# Nanobody design against an SDR-family oxidoreductase from Aeromicrobium

The target is an SDR family NAD(P)-dependent oxidoreductase from Aeromicrobium, and the sequence used may be one domain of it. Enzymes of this family use a nicotinamide cofactor to oxidize or reduce their substrates.

Target sequence: MAADRIVVGSAGDDTGARTIARRLRDEGHEIVFVGGRQSPEQLAATAVAEDAVRVVVDAGSSDAQRVRDALHALGAGDITVEPAV

The binder is a nanobody, a single antibody domain that contacts its target mainly through three loops, CDR1, CDR2 and CDR3. Residues are numbered sequentially along each chain.

Starting nanobody: DVQLVESGGGLVQPGGSLRLSCAASGRTFSSNIMGWFRQAPGKEREFVVAIILGITFNDAVSLEGRFTISRDNAKNTVYLQINSLRPEDTAVYYCASLSGSNARGFRRVSGMDYWGQGTLVTVSS

The predicted pose of the binder on its target:
Amino acid sequence: MAADRIVVGSAGDDTGARTIARRLRDEGHEIVFVGGRQSPEQLAATAVAEDAVRVVVDAGSSDAQRVRDALHALGAGDITVEPAV
Amino acid sequence: DVQLVESGGGLVQPGGSLRLSCAASGRTFSSNIMGWFRQAPGKEREFVVAIILGITFNDAVSLEGRFTISRDNAKNTVYLQINSLRPEDTAVYYCASLSGSNARGFRRVSGMDYWGQGTLVTVSS
Repeated sequence: MAADRIVVGSAGDDTGARTIARRLRDEGHEIVFVGGRQSPEQLAATAVAEDAVRVVVDAGSSDAQRVRDALHALGAGDITVEPAV
Repeated sequence: DVQLVESGGGLVQPGGSLRLSCAASGRTFSSNIMGWFRQAPGKEREFVVAIILGITFNDAVSLEGRFTISRDNAKNTVYLQINSLRPEDTAVYYCASLSGSNARGFRRVSGMDYWGQGTLVTVSS
């Protein structure tokens, strides 16, 4: 598949996540932008519900790990979680 | 094993409301994914709404805001509030749960692990 469906969000404010979502969208990916103030549960549940293959989260490493843990609990641990660059 | 028992169905007028209940028993009410499906006469069972880790997700049919799922962990119960009922909502409504082996299947009948017996909702014309 040339284009991935990617959930993009942030645990805090959404400035960094918004910039990253734009770049990924410009690369041809399908972006589900969920904004800021997202809990790990919200990000994981959205990724499953949207059939995403990746979650890009603007958050600290502990929040990224919590997203991975939530995805694992949903049987969707193959969805990759990447911190925002 | 989990057992699911639906209740609250009945005969209602168009424009009316119903609240369906789904009581869980057996092992603890700790399923990450609970949902409601329905089957109209002569049609296949279809997804209505789900709650995943406390977050709700709807089918396009329920985008009009008429179907709301909620969860009461203290009572081991999930609810479906149906407002502004229409004759096309006539169906047997089923509660279902998925214990997390593949959450991506939550919109599919084949993806659910446990099912209730169903409760009939009839919307008279």

The structures and the binding outcomes on this page were all computed, and nothing has been measured in a laboratory.

## The site and the starting interface

The target site combined helix surface with nearby loops. Much of it was small or greasy: Ala45, Ala49, Ala70, Val48 and Leu74. Acidic residues lay around this patch, among them Glu41, Glu50, Asp51 and Asp78.

In the starting model, CDR2 of the binder supplied Ile52, Leu53, Ile55 and Phe57, which covered the patch from Glu41 to Ala49 and reached Leu74. In CDR1, Ile33 lay against Leu74, and the Asn32 side chain hydrogen-bonded to the backbone of Ala73. In CDR3, Gly100 and Ala103 made backbone-to-backbone hydrogen bonds with Gly75 and Leu74. Arg104 formed a salt bridge with Asp78, Phe106 sat against Val48 and Ala49, and the Arg107 side chain hydrogen-bonded to the backbone of Ala49.

## N102T and R107S

This CDR3 variant was a poorer predicted binder than the starting design, which remained the best design so far. Asn102 had only grazed the target's Leu74, while Arg107 had held the backbone of Ala49. Neither replacement was placed reliably in the new model. Serine is much shorter than arginine and uncharged, so it probably could not replace Arg107's reach.

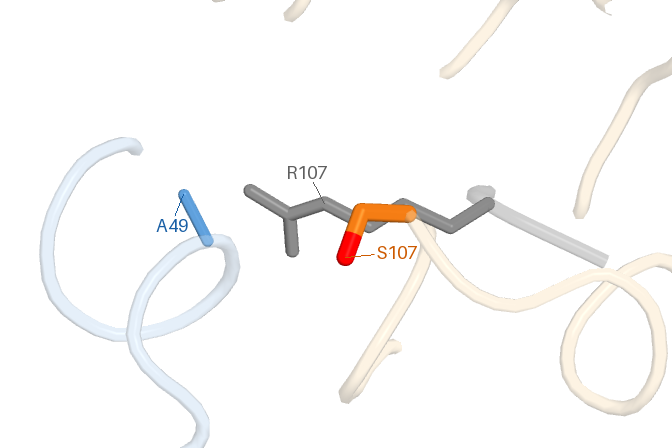
Close-up of R107S near the target's Ala49, with the old side chain in gray, the new one in orange and the target in blue. Dashes in these pictures mark polar contacts in a single prediction; the description keeps to bonds found in a majority of the models.

## A103G and R107G

Two CDR3 residues became glycine, and the result was a poorer predicted binder; the starting design was kept. Ala103 had touched Val48 and Leu74 as well as pairing with Leu74 through its backbone, and Arg107 had bonded to Ala49. The model gave no dependable position for either glycine. Glycine has no side chain, which likely cost contacts at both positions, though the two losses cannot be separated.

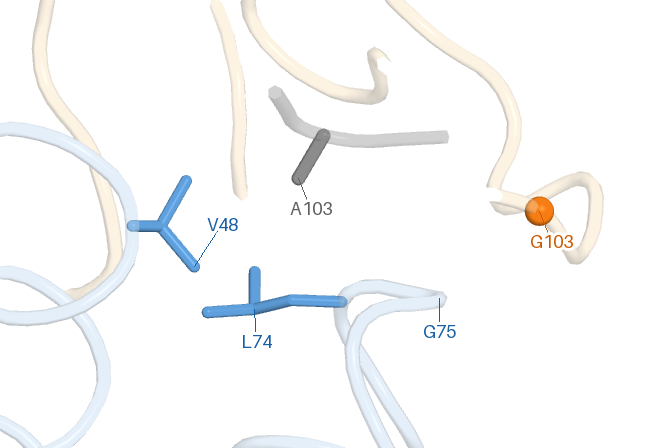
Close-up of A103G near the target's Val48, Leu74 and Gly75, with the variant laid onto the earlier design's pose.

## N32F and L53H

With one mutation in CDR1 and one in CDR2, this variant was also a poorer predicted binder, and it was not carried forward. Asn32 had bonded to the backbone of Ala73 and rested on Leu74; Leu53 had covered Glu41 and Leu74. Confidence in the placement of both new residues was lost. Phenylalanine's side chain cannot hydrogen-bond as asparagine's did, a plausible part of the cost.

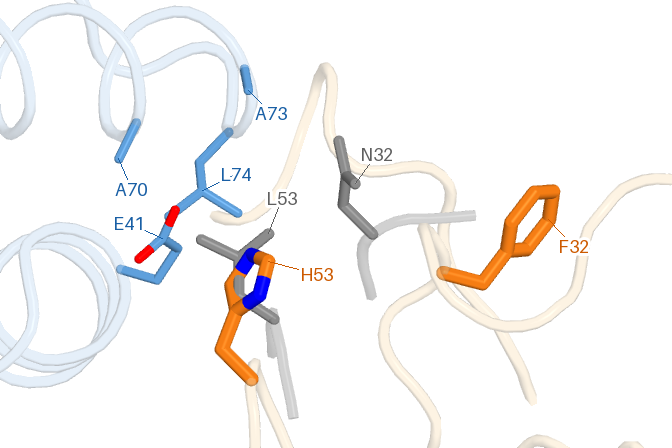
Close-up of L53H and N32F near the target's Glu41, Ala70, Ala73 and Leu74.

## A103W and R107Y

Here two large aromatic residues entered CDR3, and the variant was a far poorer predicted binder. The best design so far was still the starting one. Ala103 had fitted against Val48 and Leu74, and Arg107 had held the Ala49 backbone. Neither aromatic residue settled into a trustworthy position. Tryptophan is far bulkier than alanine and may not have fitted, but R107Y could equally share the blame.

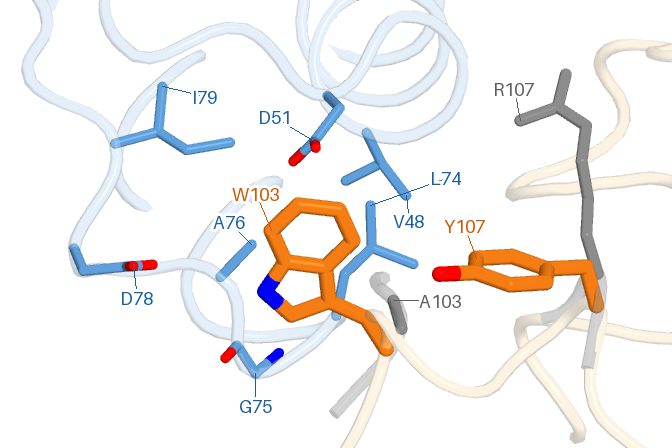
Close-up of A103W and R107Y near the target's Val48, Asp51, Leu74 and Asp78.

## L53D and R104K

This pair, in CDR2 and CDR3, gave a far poorer predicted binder and was dropped. Leu53 had lain against Glu41 and Leu74, and Arg104 had paired with Asp78 while touching Ile79. The model could not place either new residue reliably. Aspartate would bring negative charge towards Glu41, a likely source of repulsion. Lysine kept the positive charge at 104, so charge loss there cannot be the explanation.

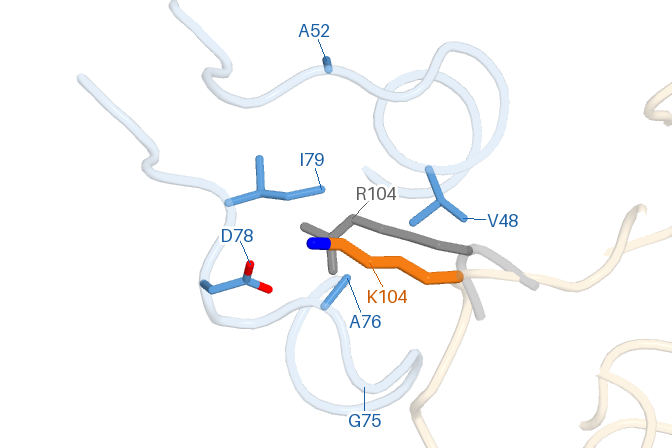
Close-up of R104K near the target's Gly75, Ala76, Asp78 and Ile79, with the variant laid onto the earlier design's pose.

## L53W, G54N and S101R

Combining two CDR2 mutations with one in CDR3 produced a better predicted binder, and all three were carried forward. Trp53 kept the contacts with Glu41 and Leu74 and added Ala70, as might be expected of a larger aromatic surface. Asn54, like Gly54 before it, had no steady contact, and Arg101 merely brushed Leu74 and Gly75. Ile55 gained contact with Glu41. The hydrogen bonds from Asn32 to Ala73 and from Gly100 to Gly75 disappeared, so the gain came despite some losses. Trp53 showed the clearest new contact, but the three mutations were not tested apart.

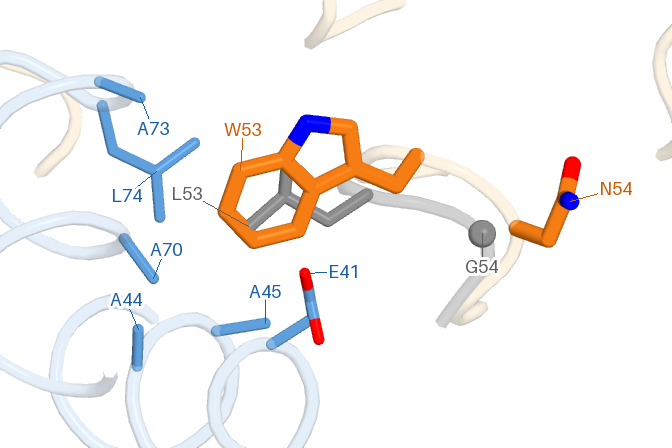
Close-up of L53W and G54N near the target's Glu41, Ala45, Ala70 and Leu74.

## A103N and R107Y

Made from the new best design so far, this CDR3 variant was a poorer predicted binder and was set aside. Ala103 had rested on Leu74; Asn103 touched Val48, Leu74, Gly75 and Ala76 only lightly. Tyr107 still lay against Ala49 but lost Arg107's hydrogen bond to its backbone. A new salt bridge between the binder's Arg108 and Asp51 did not make up the difference. Asparagine's polarity probably suited the greasy surface around Leu74 less well than alanine.

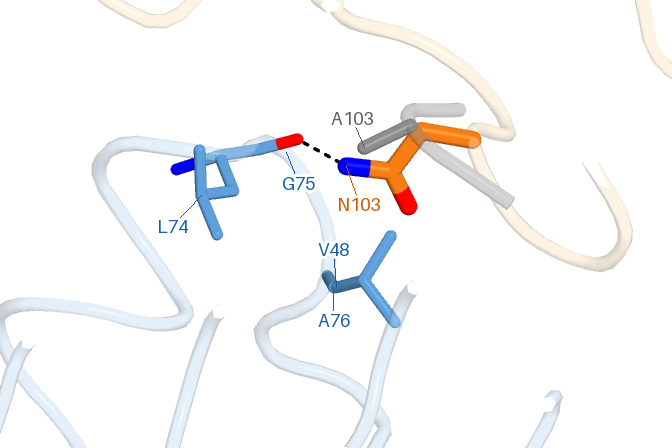
Close-up of A103N near the target's Val48, Leu74, Gly75 and Ala76.

## I33V, I52V and R101H

Spread over all three loops, these mutations left the variant about as good a predicted binder as before, so the best design so far did not change. Val52 kept the contacts with Ala45 and Leu74 that Ile52 had made. Val33 lost a faint touch on Leu74, and His101 kept only a light one on Gly75. Arg107 and Arg108 gained salt bridges with Glu50 and Asp51, without a predicted net benefit. Valine is only slightly smaller than isoleucine and equally greasy, which fits the small effect.

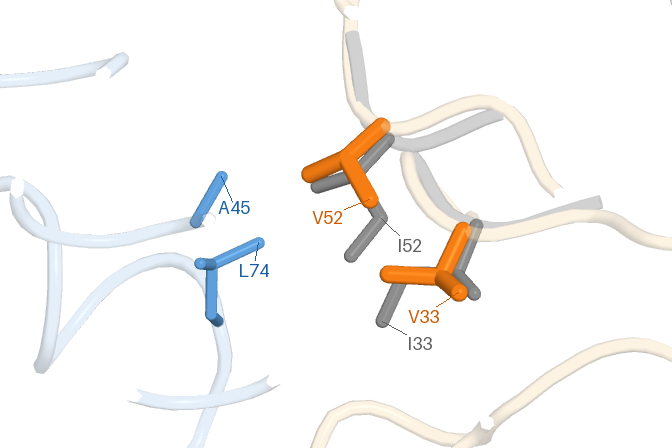
Close-up of I52V and I33V near the target's Ala45 and Leu74.

## F57Y and G100A

This variant, too, was about equal to the best design so far as a predicted binder, and it was not adopted. In CDR2, Tyr57 preserved Phe57's contacts with Ala45, Thr46 and Ala49, and its side chain added hydrogen bonds to the backbones of Ala45 and Thr46. In CDR3, Ala100 made only light contacts with Ala73, Leu74 and Gly75. The contacts do not explain why the added hydrogen bonds brought no predicted gain.

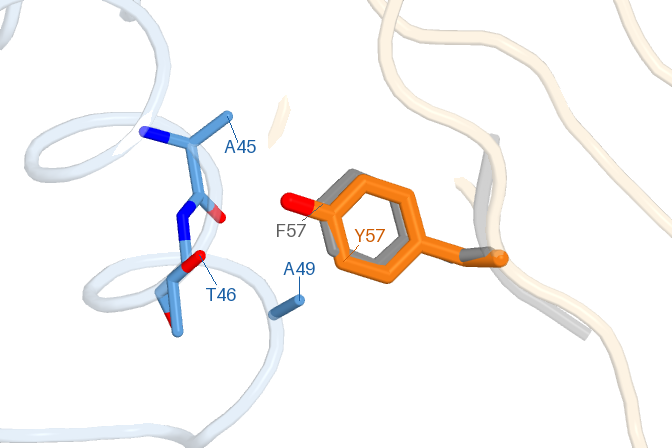
Close-up of F57Y near the target's Ala45, Thr46 and Ala49.

## I55V and F57T

Trimming two CDR2 side chains gave a better predicted binder, which became the best design so far. Val55 gave up Ile55's contact with Glu41, kept Gln42 and Ala45, and reached Thr46. Thr57 retained only Ala49 of Phe57's three contacts. Elsewhere, Ile52 now also met Val48 and Ala49, and Arg107 formed a salt bridge with Asp51. The smaller side chains may have let the rest of the interface settle more favorably, but the pair was tested only together.

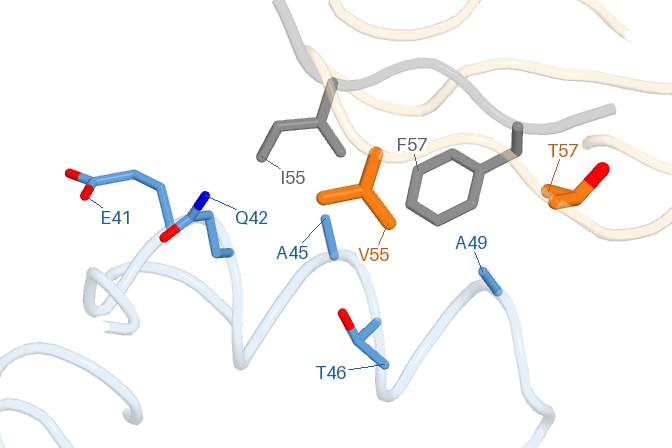
Close-up of I55V and F57T near the target's Glu41, Gln42, Ala45, Thr46 and Ala49.

## V55I, N102V and A103R

This variant restored isoleucine at 55 and changed two neighbors in CDR3. It was a far poorer predicted binder, and Val55, Asn102 and Ala103 were retained. Ile55 lost Thr46 but kept Gln42 and Ala45. Val102 gained contact with Val48 and Leu74 and a backbone hydrogen bond with Leu74, whereas Arg103 had no steady contact at all. Arg104 also lost its contacts with Ala76 and Ile79. Arginine's size and charge probably suited Ala103's place poorly, though three mutations came together.

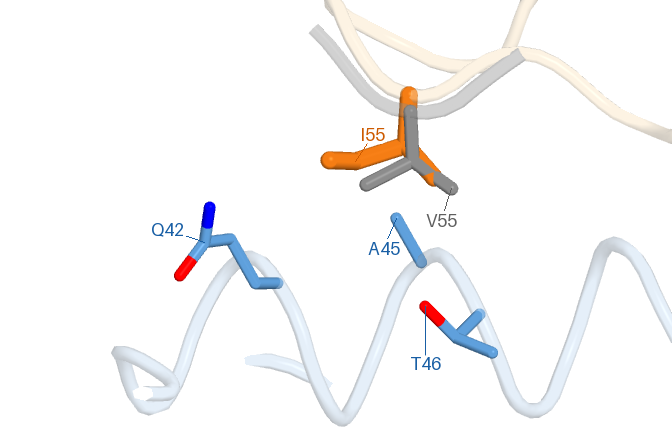
Close-up of V55I near the target's Gln42, Ala45 and Thr46.

## I52L, W53M and G100L

Three greasy replacements made a poorer predicted binder, and the best design so far stood. Leu52 kept Val48 and Ala49 but lost Ala45 and Leu74. Met53 kept Glu41 but lost Ala70 and Leu74, perhaps because it lacks tryptophan's broad aromatic surface. In CDR3, Leu100 rested on Leu74, where Gly100 had only skimmed Ala73. That one gain did not offset the rest.

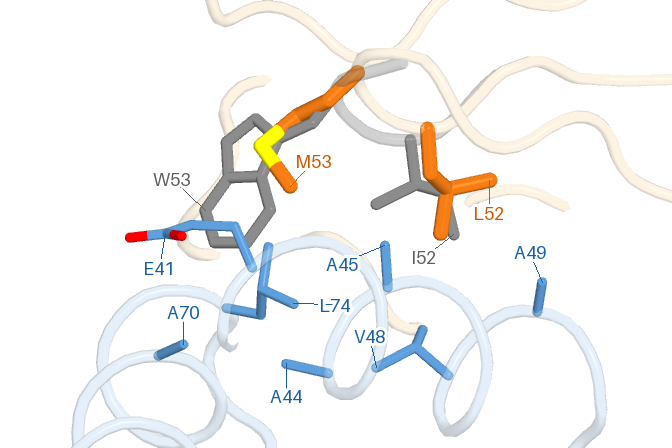
Close-up of I52L and W53M near the target's Glu41, Ala45, Val48, Ala49, Ala70 and Leu74.

## V55R and A103L

With a mutation in CDR2 and another in CDR3, this variant was a far poorer predicted binder and went no further. Val55 had nestled against Gln42, Ala45 and Thr46; Ala103 had touched Leu74 and shared a backbone hydrogen bond with it. Both new residues lacked a reliable modelled position. Each is larger than the one it replaced, so crowding is a reasonable suspicion, but not one the model can confirm.

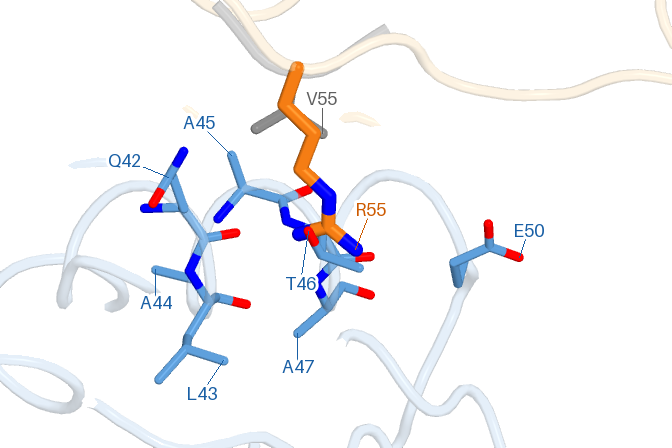
Close-up of V55R near the target's Gln42, Ala45, Thr46 and Glu50, with the variant laid onto the earlier design's pose.

## N58Q and F106V

This variant was a far poorer predicted binder, leaving the best design so far in place. In CDR2, Asn58 had only grazed Glu50, and Gln58 had no steady contact. In CDR3, Phe106 had covered Val48 and Ala49, but Val106 made just a light touch on Val48. Arg107's salt bridge with Asp51 was lost as well. Valine's smaller surface probably explains the thinner contact at 106.

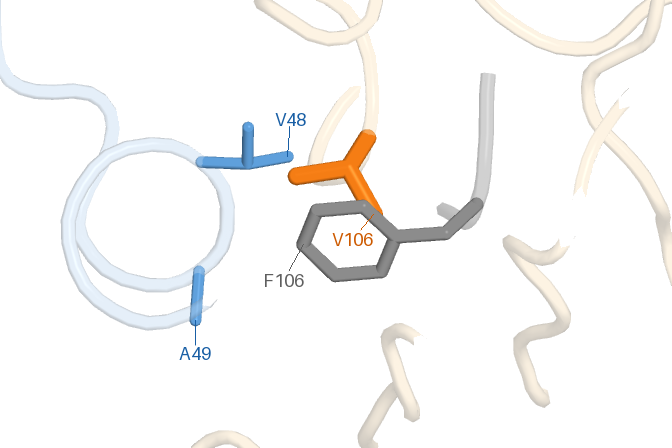
Close-up of F106V near the target's Val48 and Ala49.

## V55T and R104E

One mutation in CDR2 and one in CDR3 made a far poorer predicted binder, and neither was kept. Val55 had touched Gln42, Ala45 and Thr46. Arg104 had lain along Ala76 and Ile79 and paired with Asp78. The model settled on no reliable position for either replacement. Glutamate reverses the charge at 104, so repulsion from Asp78 is the likeliest problem, with any effect of V55T unresolved.

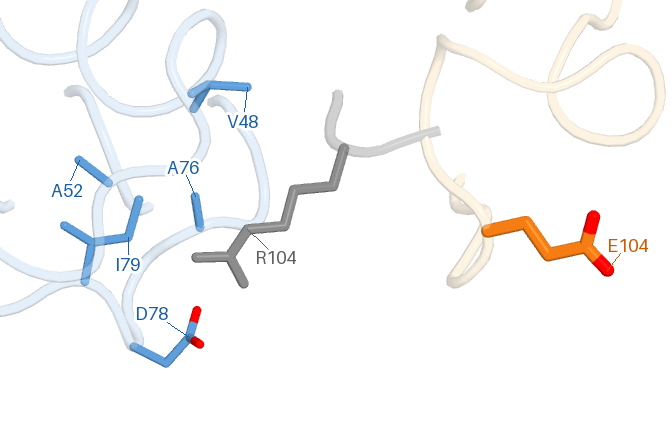
Close-up of R104E near the target's Ala76, Asp78 and Ile79, with the variant laid onto the earlier design's pose.

## A103S and R107G

This CDR3 variant was a far poorer predicted binder, so Ala103 and Arg107 stayed. Ala103 had contacted Leu74 through both side chain and backbone. Arg107 had held the Ala49 backbone and formed a salt bridge with Asp51. Neither new residue could be located with confidence. Glycine has no side chain to make Arg107's contacts, probably a substantial loss; serine's share is unknown.

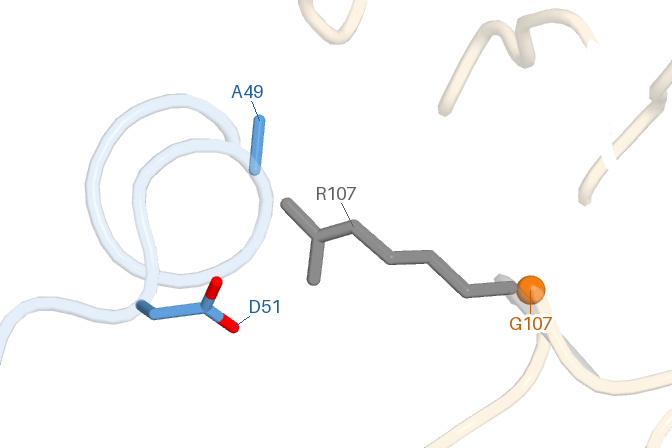
Close-up of R107G near the target's Ala49 and Asp51, with the variant laid onto the earlier design's pose.

## I52M and R104F

Mutating CDR2 and CDR3 together again gave a far poorer predicted binder, which was discarded. Ile52 had touched Ala45, Val48, Ala49 and Leu74, and Arg104 had paired with Asp78 beside Ala76 and Ile79. The predicted positions of Met52 and Phe104 were not dependable. Phenylalanine has no charge with which to answer Asp78, a likely part of the cost.

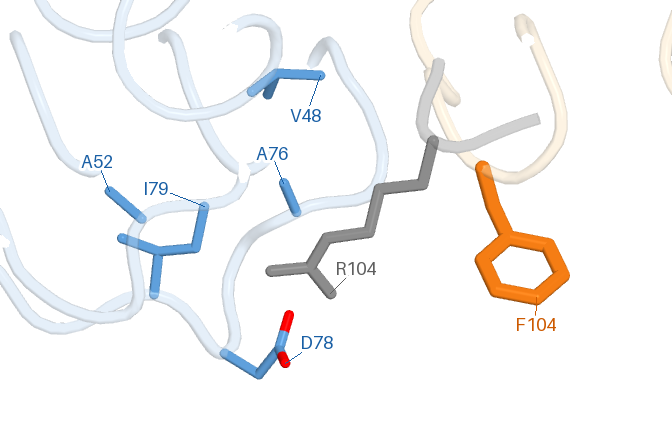
Close-up of R104F near the target's Ala76, Asp78 and Ile79, with the variant laid onto the earlier design's pose.

## I33V and G100L

This variant was a better predicted binder and became the best design so far. In CDR3, Leu100 rested on Leu74, whereas Gly100 had only skimmed Ala73. In CDR1, residue 33 had no steady contact either before or after the change. The new greasy contact with Leu74 is the visible gain, though the two mutations were not separated.

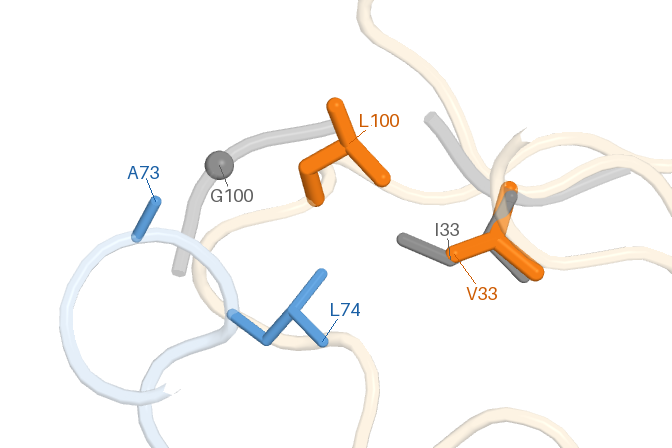
Close-up of G100L and I33V near the target's Ala73 and Leu74, with the old binder laid onto the new pose.

## The overall best design

The I33V and G100L variant was the overall best. It was a far better predicted binder than the starting design, and its interface was modelled with confidence. Whether it binds in reality remains unknown.

Final nanobody: DVQLVESGGGLVQPGGSLRLSCAASGRTFSSNVMGWFRQAPGKEREFVVAIIWNVTTNDAVSLEGRFTISRDNAKNTVYLQINSLRPEDTAVYYCASLSLRNARGFRRVSGMDYWGQGTLVTVSS

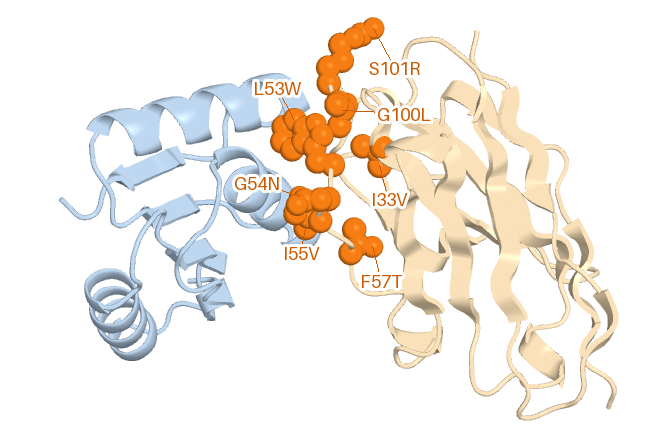
The whole final complex, with the target in pale blue, the binder in pale orange and the side chains that differ from the start shown as orange spheres.

## What this target wants from a binder

The predictions favor a greasy CDR2 surface against the target's helices. Position 53 appears to want a broad aromatic side chain: tryptophan came in with a gain, while histidine, aspartate and methionine all appeared in poorer variants. Position 52 tolerated isoleucine or valine, but leucine and methionine came with losses. Position 55 seems to prefer valine; threonine, arginine and a return to isoleucine all accompanied large losses. At 57, threonine arrived with a gain and tyrosine was neutral.

In CDR3, the predictions favor keeping alanine at 103, arginine at 104 and 107, and phenylalanine at 106. Every replacement tried at these positions belonged to a poorer variant. The arginines answer Asp78 and Asp51, and even lysine at 104 was no safe substitute in the pair tested. Leucine at 100 can add contact with Leu74, but it appeared in both a better and a poorer variant, so its value may depend on its partners.

The main things to avoid are negative charge near Glu41 or Asp78, bulk at 103, and loss of the arginines. Since every variant combined mutations, these are leanings for each position, not isolated effects.